The target is the PH domain of rat kinesin-like protein KIF1B (residues written without a prefix): VVSKKGYLHFKEPLSSNWAKHFVVVRRPYVFIYNSDKDPVERGIINLSTAQVEYSEDQQAMLKTPNTFAVCTKHRGVLLQALNDKDMNDWLYAFNPLLA

The starting antibody Fv (heavy chain H: and light chain L:, each numbered sequentially): VH: EVQLVESGGGLVQPGGSLRLSCAASGFNFNLDTMNWVRQAPGKGLEWVGEIRSKYNDGTTHYAESVKGRFTISRDDSKNSLYLQMNSLKTEDTAVYYCARRQIKDIGEPGGGVRFGPWGQGTTVTVSS VL: DIVMTQTPLSLSVTPGQPASISCKSSQSLVDISGRTYLNWVLQKPGQSPQRLIYEVSNRDSGVPDRFSGSGSGTDFTLKISRVEAEDVGVYYCMQTYSYPTFGQGTKLEIK

Predicted complex (target, then binder):
């Protein structure tokens, strides 16, 4: 069952740029695509082994609203929701305990 | 160890039907997109089609040469991939391979989409 | 469909000499995250296809380091620094950027 799908911005490594990806959350998995018409899964996140990190204090200090981190066994990935309301829905989809 | 074993090939007349199976082991079959690839005698490799995991709505896609005649399905409880071939033509004569497309963890260094491993293949001969 | 074009289609090499195979795609195989979905597959005589190179330049497990891949965008090259008898077979480039398509294959023979 799909918990949430839509676009999220992903922080590009070693850059100030963000890349928009289409994201499908079907717990415990998250599937990432280039767009909603992309035929190929570009990545996956296993939410059962990843940590979702969010702090409003860190948001204010970094001046990057609607941002949360997903820490996999390989590295941390910064994601940004499109707006405040969407942010809460995404946090709940990634980790219901944060909502 | 990852293993893919195809079966169900054989001799069939034009217009006939045949169902191929691919038994998978050694990986989380449920997560991966599974593929059929064929090779006509003396020819190169030709992608036949795919089926996405159920976590990704289980949609199927086919090469134009087989669309409408072939149907790919999967049974995740049995770790099995299937190819139902109907209205067979002599040009469908080939060795049929199954292969996985592994979905990589985002952020995984040095790894991307991994296509394979491949099974050993099963031979379909369409001849009158 | 993304068309993959290999050259040459046949290659006859003296043992110990280098070999090079070119592959060109009809469009870029790079996604917006920077990954390039170009692979090389080897089919030895009488065997099923086996993985050789993924994402342009990464050797699959057990592939000797005399095999190297390079390229970007639409132009790719597989090199074998010193061809050995066991390297005979048909080499395919393939893309997994979209629904998979293969080059025509390059048959490598020892002369």
């Amino acid at each position: 069952v799909v918990s949430k799908k839509g676009y999220l911005h992903f922080k590009e490594p070693l850059s100030s740029n963000w890349a928009k990806h289409f994201v499908v959350v079907r717990r415990p998995y998250v599937f990432i695509y280039n767009s909603d018409k992309d035929p190929v899964e570009r990545g996956i996140i296993n939410l059962s082994t990843a940590q979702v990190e969010y702090s409003e204090d860190q948001q204010a200090m970094l001046k990057t609203p609607n941002t949360f981190a997903v820490c996999t066994k390989h590295r941390g990935v910064l994601l940004q929701a499109l707006n405040d309301k969407d942010m809460n829905d995404w946090l709940y989809a990634f980790n219901p305990l944060l909502a | 160890e990852v293993q893919l074993v195809e079966s169900g090939g054989g001799l069939v007349q034009p217009g006939g039907s045949l169902r191929l199976s691919c038994a998978a082991s050694g990986f989380n079959f449920n997560l991966d997109t599974m593929n059929w690839v064929r090779q006509a005698p003396g020819k190169g490799l030709e992608w036949v089609g795919e089926i996405r995991s159920k976590y990704n709505d289980g949609t199927t896609h086919y090469a134009e040469s087989v669309k409408g005649r072939f149907t790919i399905s999967r049974d995740d409880s049995k770790n099995s991939l299937y190819l139902q071939m109907n209205s067979l033509k002599t040009e469908d004569t080939a060795v049929y391979y199954c292969a996985r497309r592994q979905i990589k963890d985002i952020g995984e260094p040095g790894g991307g989409v991994r296509f394979g491993p491949w099974g050993q293949g099963t031979t379909v001969t369409v001849s009158s | 469909d993304i068309v993959m074009t290999q050259t040459p289609l046949s290659l006859s090499v003296t043992p110990g000499q280098p070999a090079s195979i070119s592959c060109k795609s009809s469009q870029s195989l790079v996604d917006i995250s920077g990954r390039t979905y170009l692979n090389w597959v080897l089919q030895k005589p009488g065997q099923s296809p086996q993985r050789l190179i993924y994402e342009v330049s990464n050797r699959d497990s057990g592939v000797p380091d005399r095999f190297s891949g390079s390229g970007s965008g639409t132009d790719f090259t597989l090199k074998i620094s010193r061809v050995e008898a066991e390297d005979v077979g048909v080499y395919y480039c393939m893309q997994t950027y979209s629904y998979p398509t293969f080059g025509q294959g390059t048959k490598l023979e020892i002369k």

All structures and effects on binding described here are computed predictions, not measurements.

H:R101, in CDR-H3, rests against the target's V40 and forms a salt bridge with its E41. Would passing over H:R101→Q mean missing a better binder?

No, predicted binding declines. Glutamine only grazes V40, and the salt bridge is gone. A neutral amide is probably a poorer neighbour for the acidic E41 than a positive side chain.

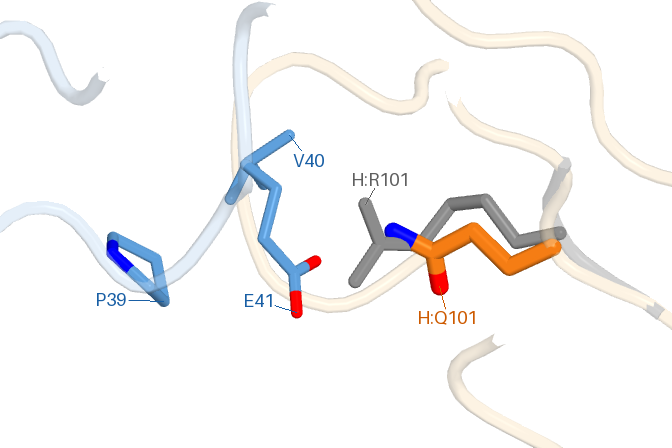
H:R101→Q beside P39, V40 and E41, with the old side chain gray, the new one orange and target residues blue. Throughout, dashed lines are the polar contacts of just the one model drawn; only those that persist from model to model count as bonds in the text.

H:T33, in CDR-H1, hydrogen-bonds to E41. Does H:T33→H make this a better or a worse binder?

A worse one, by prediction. Histidine keeps a hydrogen bond to E41 and also packs against it, but H:I106 loses contact with the target's I32. The larger ring may disturb the fit elsewhere.

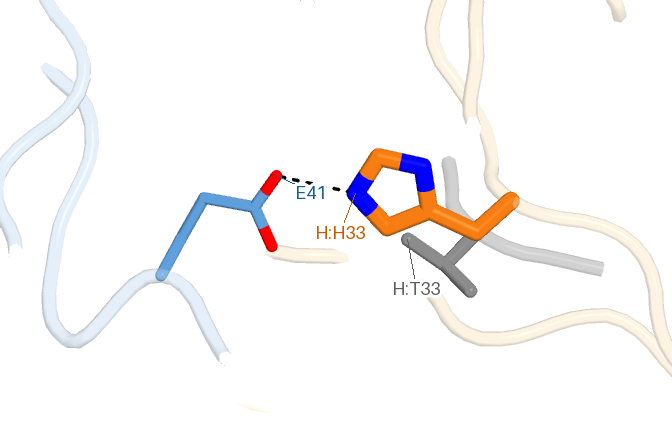
H:T33→H beside the target's E41.

H:I106, in CDR-H3, touches the target's I32, I45 and V77 and shares a backbone hydrogen bond with I44. How does H:I106→V compare with the best design so far?

It is predicted to match it, so isoleucine stays. Valine loses V77 but keeps the other contacts, and H:R52 gains a salt bridge to E41. A shorter branched side chain seems sufficient while the backbones remain paired.

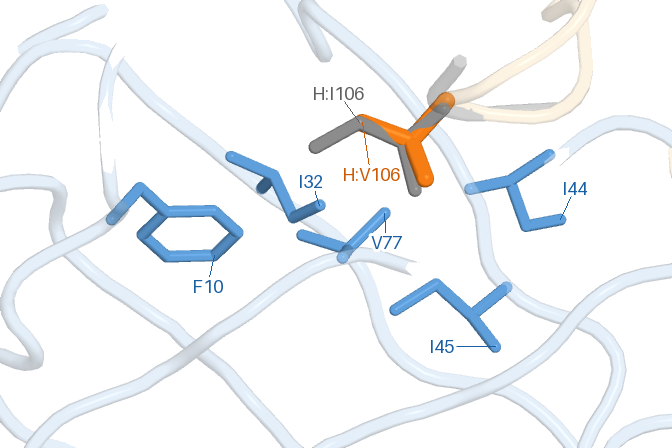
H:I106→V among the target's F10, I32, I44, I45 and V77.

L:Y37, in CDR-L1, lies against R42. Does the L:Y37→R variant enhance binding?

No, it reduces modelled binding. The arginine finds no stable partner on the target, and contacts shift in both chains. Replacing an aromatic ring with a positive charge beside R42 probably trades useful packing for repulsion.

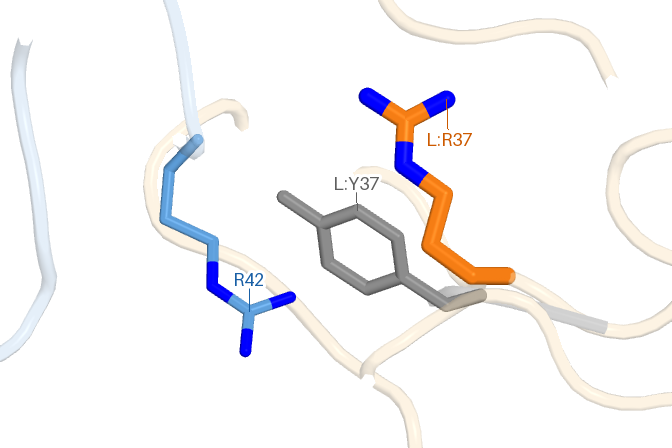
L:Y37→R near the target's R42.

L:Y97, in CDR-L3, leans on R42 and hydrogen-bonds to it through its own backbone. Is L:Y97→D a good or a bad idea for binding?

A good idea: predicted affinity rises, and the mutation is carried forward. Aspartate keeps the backbone bond and adds a salt bridge to R42, while H:G107 and H:E108 gain hydrogen bonds to T72 and H74, respectively. Pairing the arginine with an opposite charge is the likely benefit.

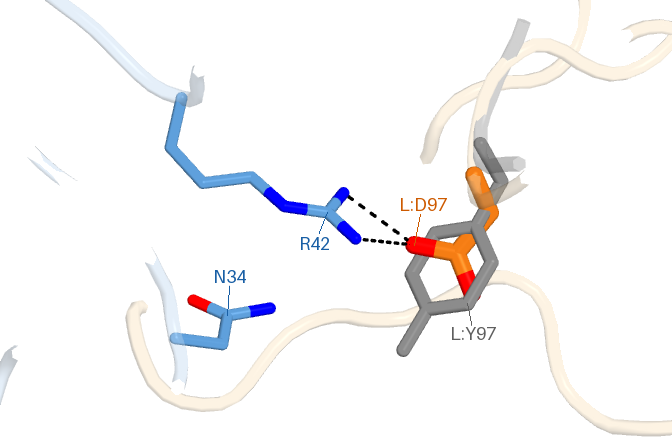
L:Y97→D with the target's N34 and R42.

H:N56, in CDR-H2, touches F31 and hydrogen-bonds to Y33 and E41. With H:N56→F, does the binder become less sticky toward the target?

Yes, it is predicted to be less sticky. Phenylalanine contacts all three residues but hydrogen-bonds to none, and H:T33 also loses its bond to E41. Nonpolar contact apparently cannot make up for depriving a hydroxyl and a carboxylate of their partners.

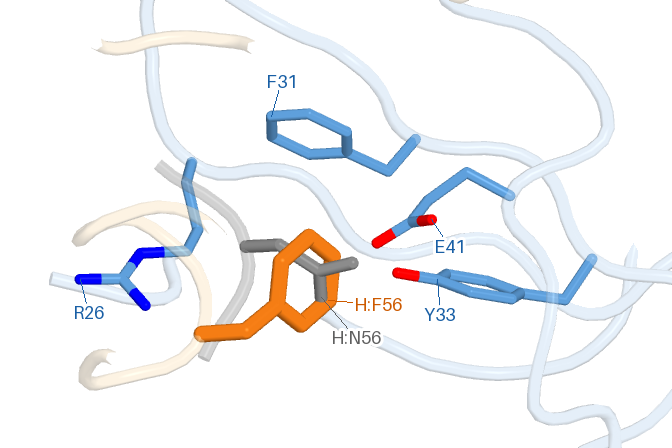
H:N56→F amid the target's R26, F31, Y33 and E41.

H:N56→L replaces the same asparagine, with its F31 contact and its bonds to Y33 and E41. Would dropping this variant mean missing a better binder?

No, computed binding declines sharply. Leucine sits against F31, Y33 and E41 without either hydrogen bond. Because it is close to asparagine in shape, the loss points to missing polarity more than to bulk.

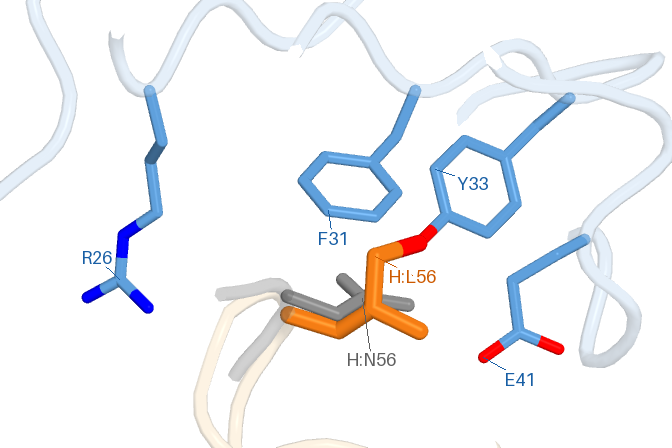
H:N56→L amid the target's R26, F31, Y33 and E41.

In the best design so far, H:R101 touches V40 and hydrogen-bonds to the backbone of E41. Does H:R101→K give a better or a worse binder?

A better binder is predicted, and lysine joins L:D97 in the design. It only brushes V40 and E41, so its own contacts do not explain the gain. Elsewhere, H:R52 now packs against E41 and H:N56 hydrogen-bonds to R26. Lysine may let these residues settle while preserving the positive charge that glutamine lacks.

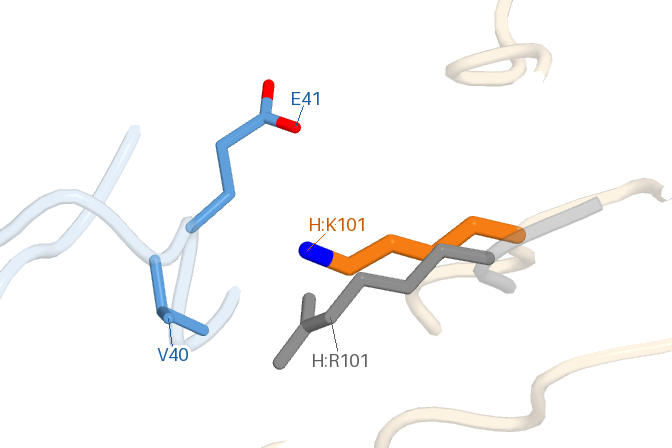
H:R101→K beside the target's V40 and E41.

H:N56 now hydrogen-bonds to R26, Y33 and E41 and still touches F31. How does H:N56→Y fare against the best design so far?

It is expected to underperform by a wide margin. Tyrosine contacts F31, E41 and I44 and hydrogen-bonds to E41, while its backbone bonds to R26. The Y33 bond disappears, however, and L:R35 comes close to the like-charged R75. A hydroxyl on a long ring probably cannot reproduce the compact amide's geometry.

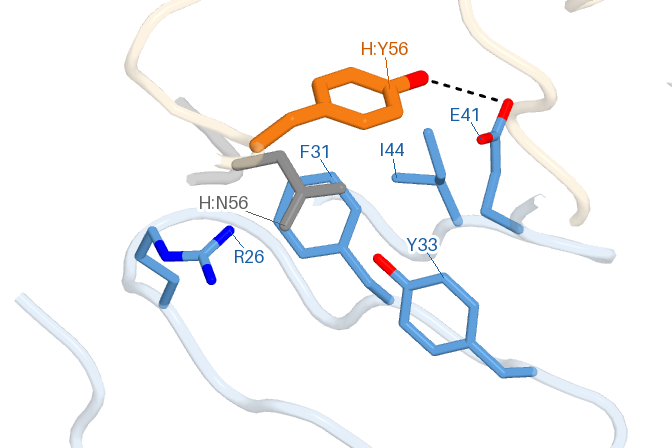
H:N56→Y with the target's R26, F31, Y33, E41 and I44.

H:D57, in CDR-H2, makes only glancing contact with R26. Does the H:D57→S variant enhance binding?

No, it reduces predicted binding. Serine is just as marginal a contact; H:K101 gains a salt bridge to E41, while H:R52 stops packing there. These changes give no clear explanation, though aspartate may attract the positive R26 from a distance.

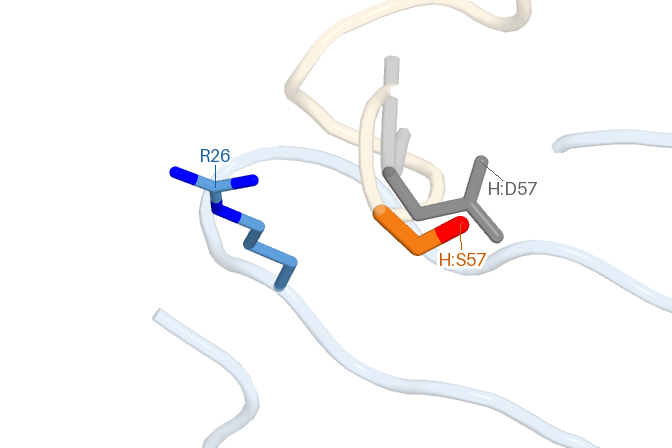
H:D57→S near the target's R26.

With H:K101 in place, H:N56 bonds to R26, Y33 and E41 and rests on F31. Is H:N56→L a good or a bad idea in this setting?

A bad idea: modelled binding drops steeply again. Leucine touches F31 and E41 and bonds to R26 through its backbone, but its side chain cannot form hydrogen bonds. Other heavy-chain residues gain contacts with F31 and R26, apparently too little to replace the polar network.

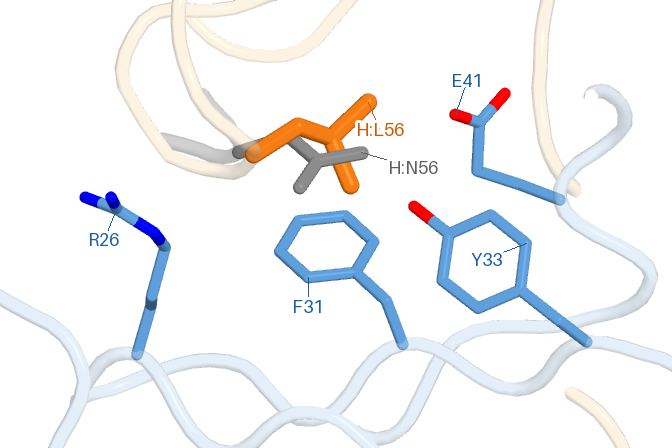
H:N56→L with the target's R26, F31, Y33 and E41.

L:I32, in CDR-L1, sits against the target's H21 and N34. With L:I32→M, does the binder become less sticky?

No, it is predicted to be about equally sticky, and isoleucine stays. Methionine contacts K20 instead. One modest packing arrangement seems to substitute for another.

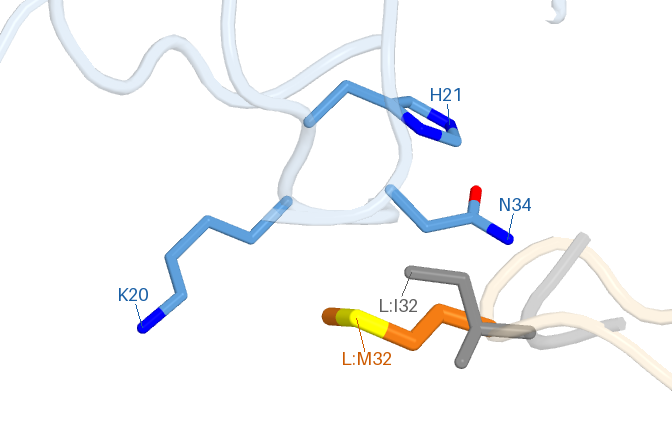
L:I32→M near the target's K20, H21 and N34.

H:G107, in CDR-H3, makes a backbone hydrogen bond to T72. Would leaving out H:G107→L mean missing a better binder?

Yes, it is predicted to bind far better, and the mutation is kept. Leucine preserves the backbone bond and nestles against I45, V70, C71, T72, R75, G76 and V77. It probably fills a largely hydrophobic pocket that glycine, with no side chain, leaves open. That appears to outweigh the neighbouring H:I106 losing contact with the target's F10, I32 and V77.

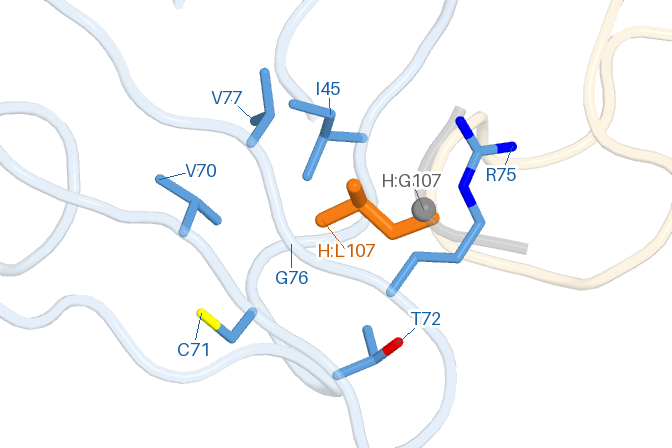
H:G107→L among the target's I45, V70, C71, T72, R75, G76 and V77.

L:Y99, in CDR-L3, packs against P39. Does L:Y99→V turn this into a better or a worse binder?

A far worse binder, according to the prediction. Valine touches V40 instead, and the pose shifts: H:L31 leaves Y29, and hydrogen bonds from H:I106 to R75 and from L:D31 to N34 are lost, despite some new contacts elsewhere. Aromatic rings stack well on proline, and this pairing may help orient the whole Fv.

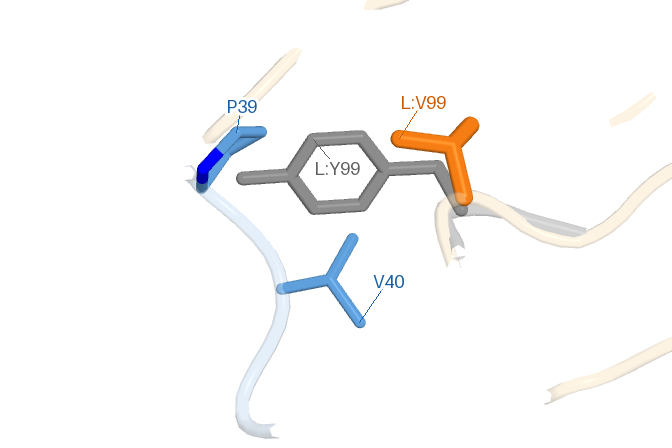
L:Y99→V beside the target's P39 and V40, with the old binder laid onto the new pose.

H:I103, in CDR-H3, lies against E41 and I44. How does H:I103→F measure up to the best design so far?

Its computed binding is about the same, so the mutation is not adopted. Phenylalanine touches the same residues. H:K101 gains contacts with E41, but the like-charged H:E50 also ends up near that glutamate, and H:N56 loses a bond to R26. The gains and losses may cancel.

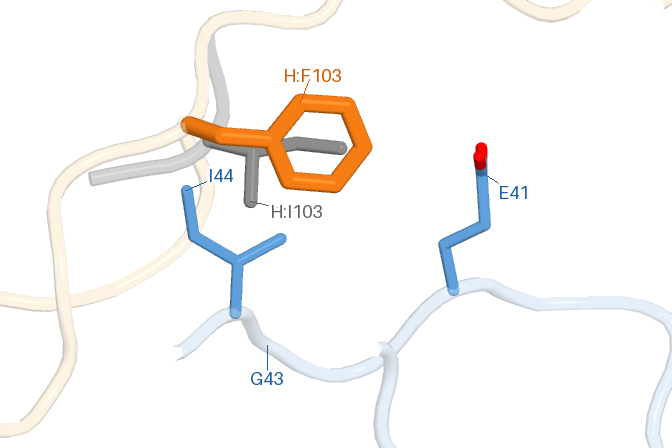
H:I103→F with the target's E41, G43 and I44.

H:N56 rests on F31, bonds to R26 through its backbone, and bonds to R26, Y33 and E41 through its side chain. Does the H:N56→W variant enhance binding?

No, it greatly reduces predicted binding. Tryptophan keeps the backbone bond and a bond to Y33, but merely packs against F31 and E41. The light chain loses packing at N34 and R42, and L:R35 approaches R75. Like every other replacement tried here, tryptophan fails to hydrogen-bond to Y33 and E41 together, which is the likely shared weakness.

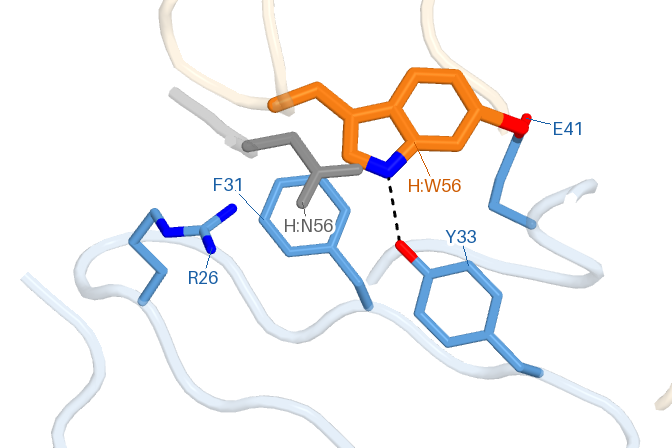
H:N56→W amid the target's R26, F31, Y33 and E41.

The best design overall carries L:Y97→D, H:R101→K and H:G107→L. It has a confidently modelled interface and is predicted to bind far better than the starting Fv. Its sequence is: VH: EVQLVESGGGLVQPGGSLRLSCAASGFNFNLDTMNWVRQAPGKGLEWVGEIRSKYNDGTTHYAESVKGRFTISRDDSKNSLYLQMNSLKTEDTAVYYCARKQIKDILEPGGGVRFGPWGQGTTVTVSS VL: DIVMTQTPLSLSVTPGQPASISCKSSQSLVDISGRTYLNWVLQKPGQSPQRLIYEVSNRDSGVPDRFSGSGSGTDFTLKISRVEAEDVGVYYCMQTDSYPTFGQGTKLEIK

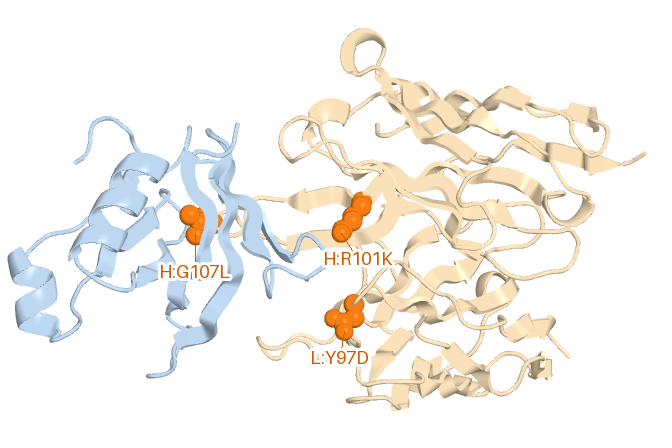
The final complex, with the target pale blue, the binder pale orange and the side chains that differ from the start as orange spheres.

Against this target, the predictions favor a hydrophobic anchor in CDR-H3 supported by well-placed polar contacts. Leucine at H:107 supplies the anchor among I45, V70, C71 and V77, next to the backbone pairing of H:106 with I44. Around E41, they favor a compact asparagine at H:56 that links R26, Y33 and E41, a small threonine at H:33, and a positive residue at H:101, with lysine ahead of arginine. On the light chain, they favor aspartate at L:97 to pair with R42, and aromatic rings at L:37 and L:99 to lie against R42 and P39.

There is some freedom at H:103, H:106 and L:32, where the hydrophobic substitutes tried leave predicted binding about level. The changes to avoid are nonpolar or bulky residues at H:56, a small aliphatic residue at L:99, histidine at H:33, a positive charge at L:37 beside R42, and loss of charge at H:101 or H:57, even where direct contact with the target looks slight.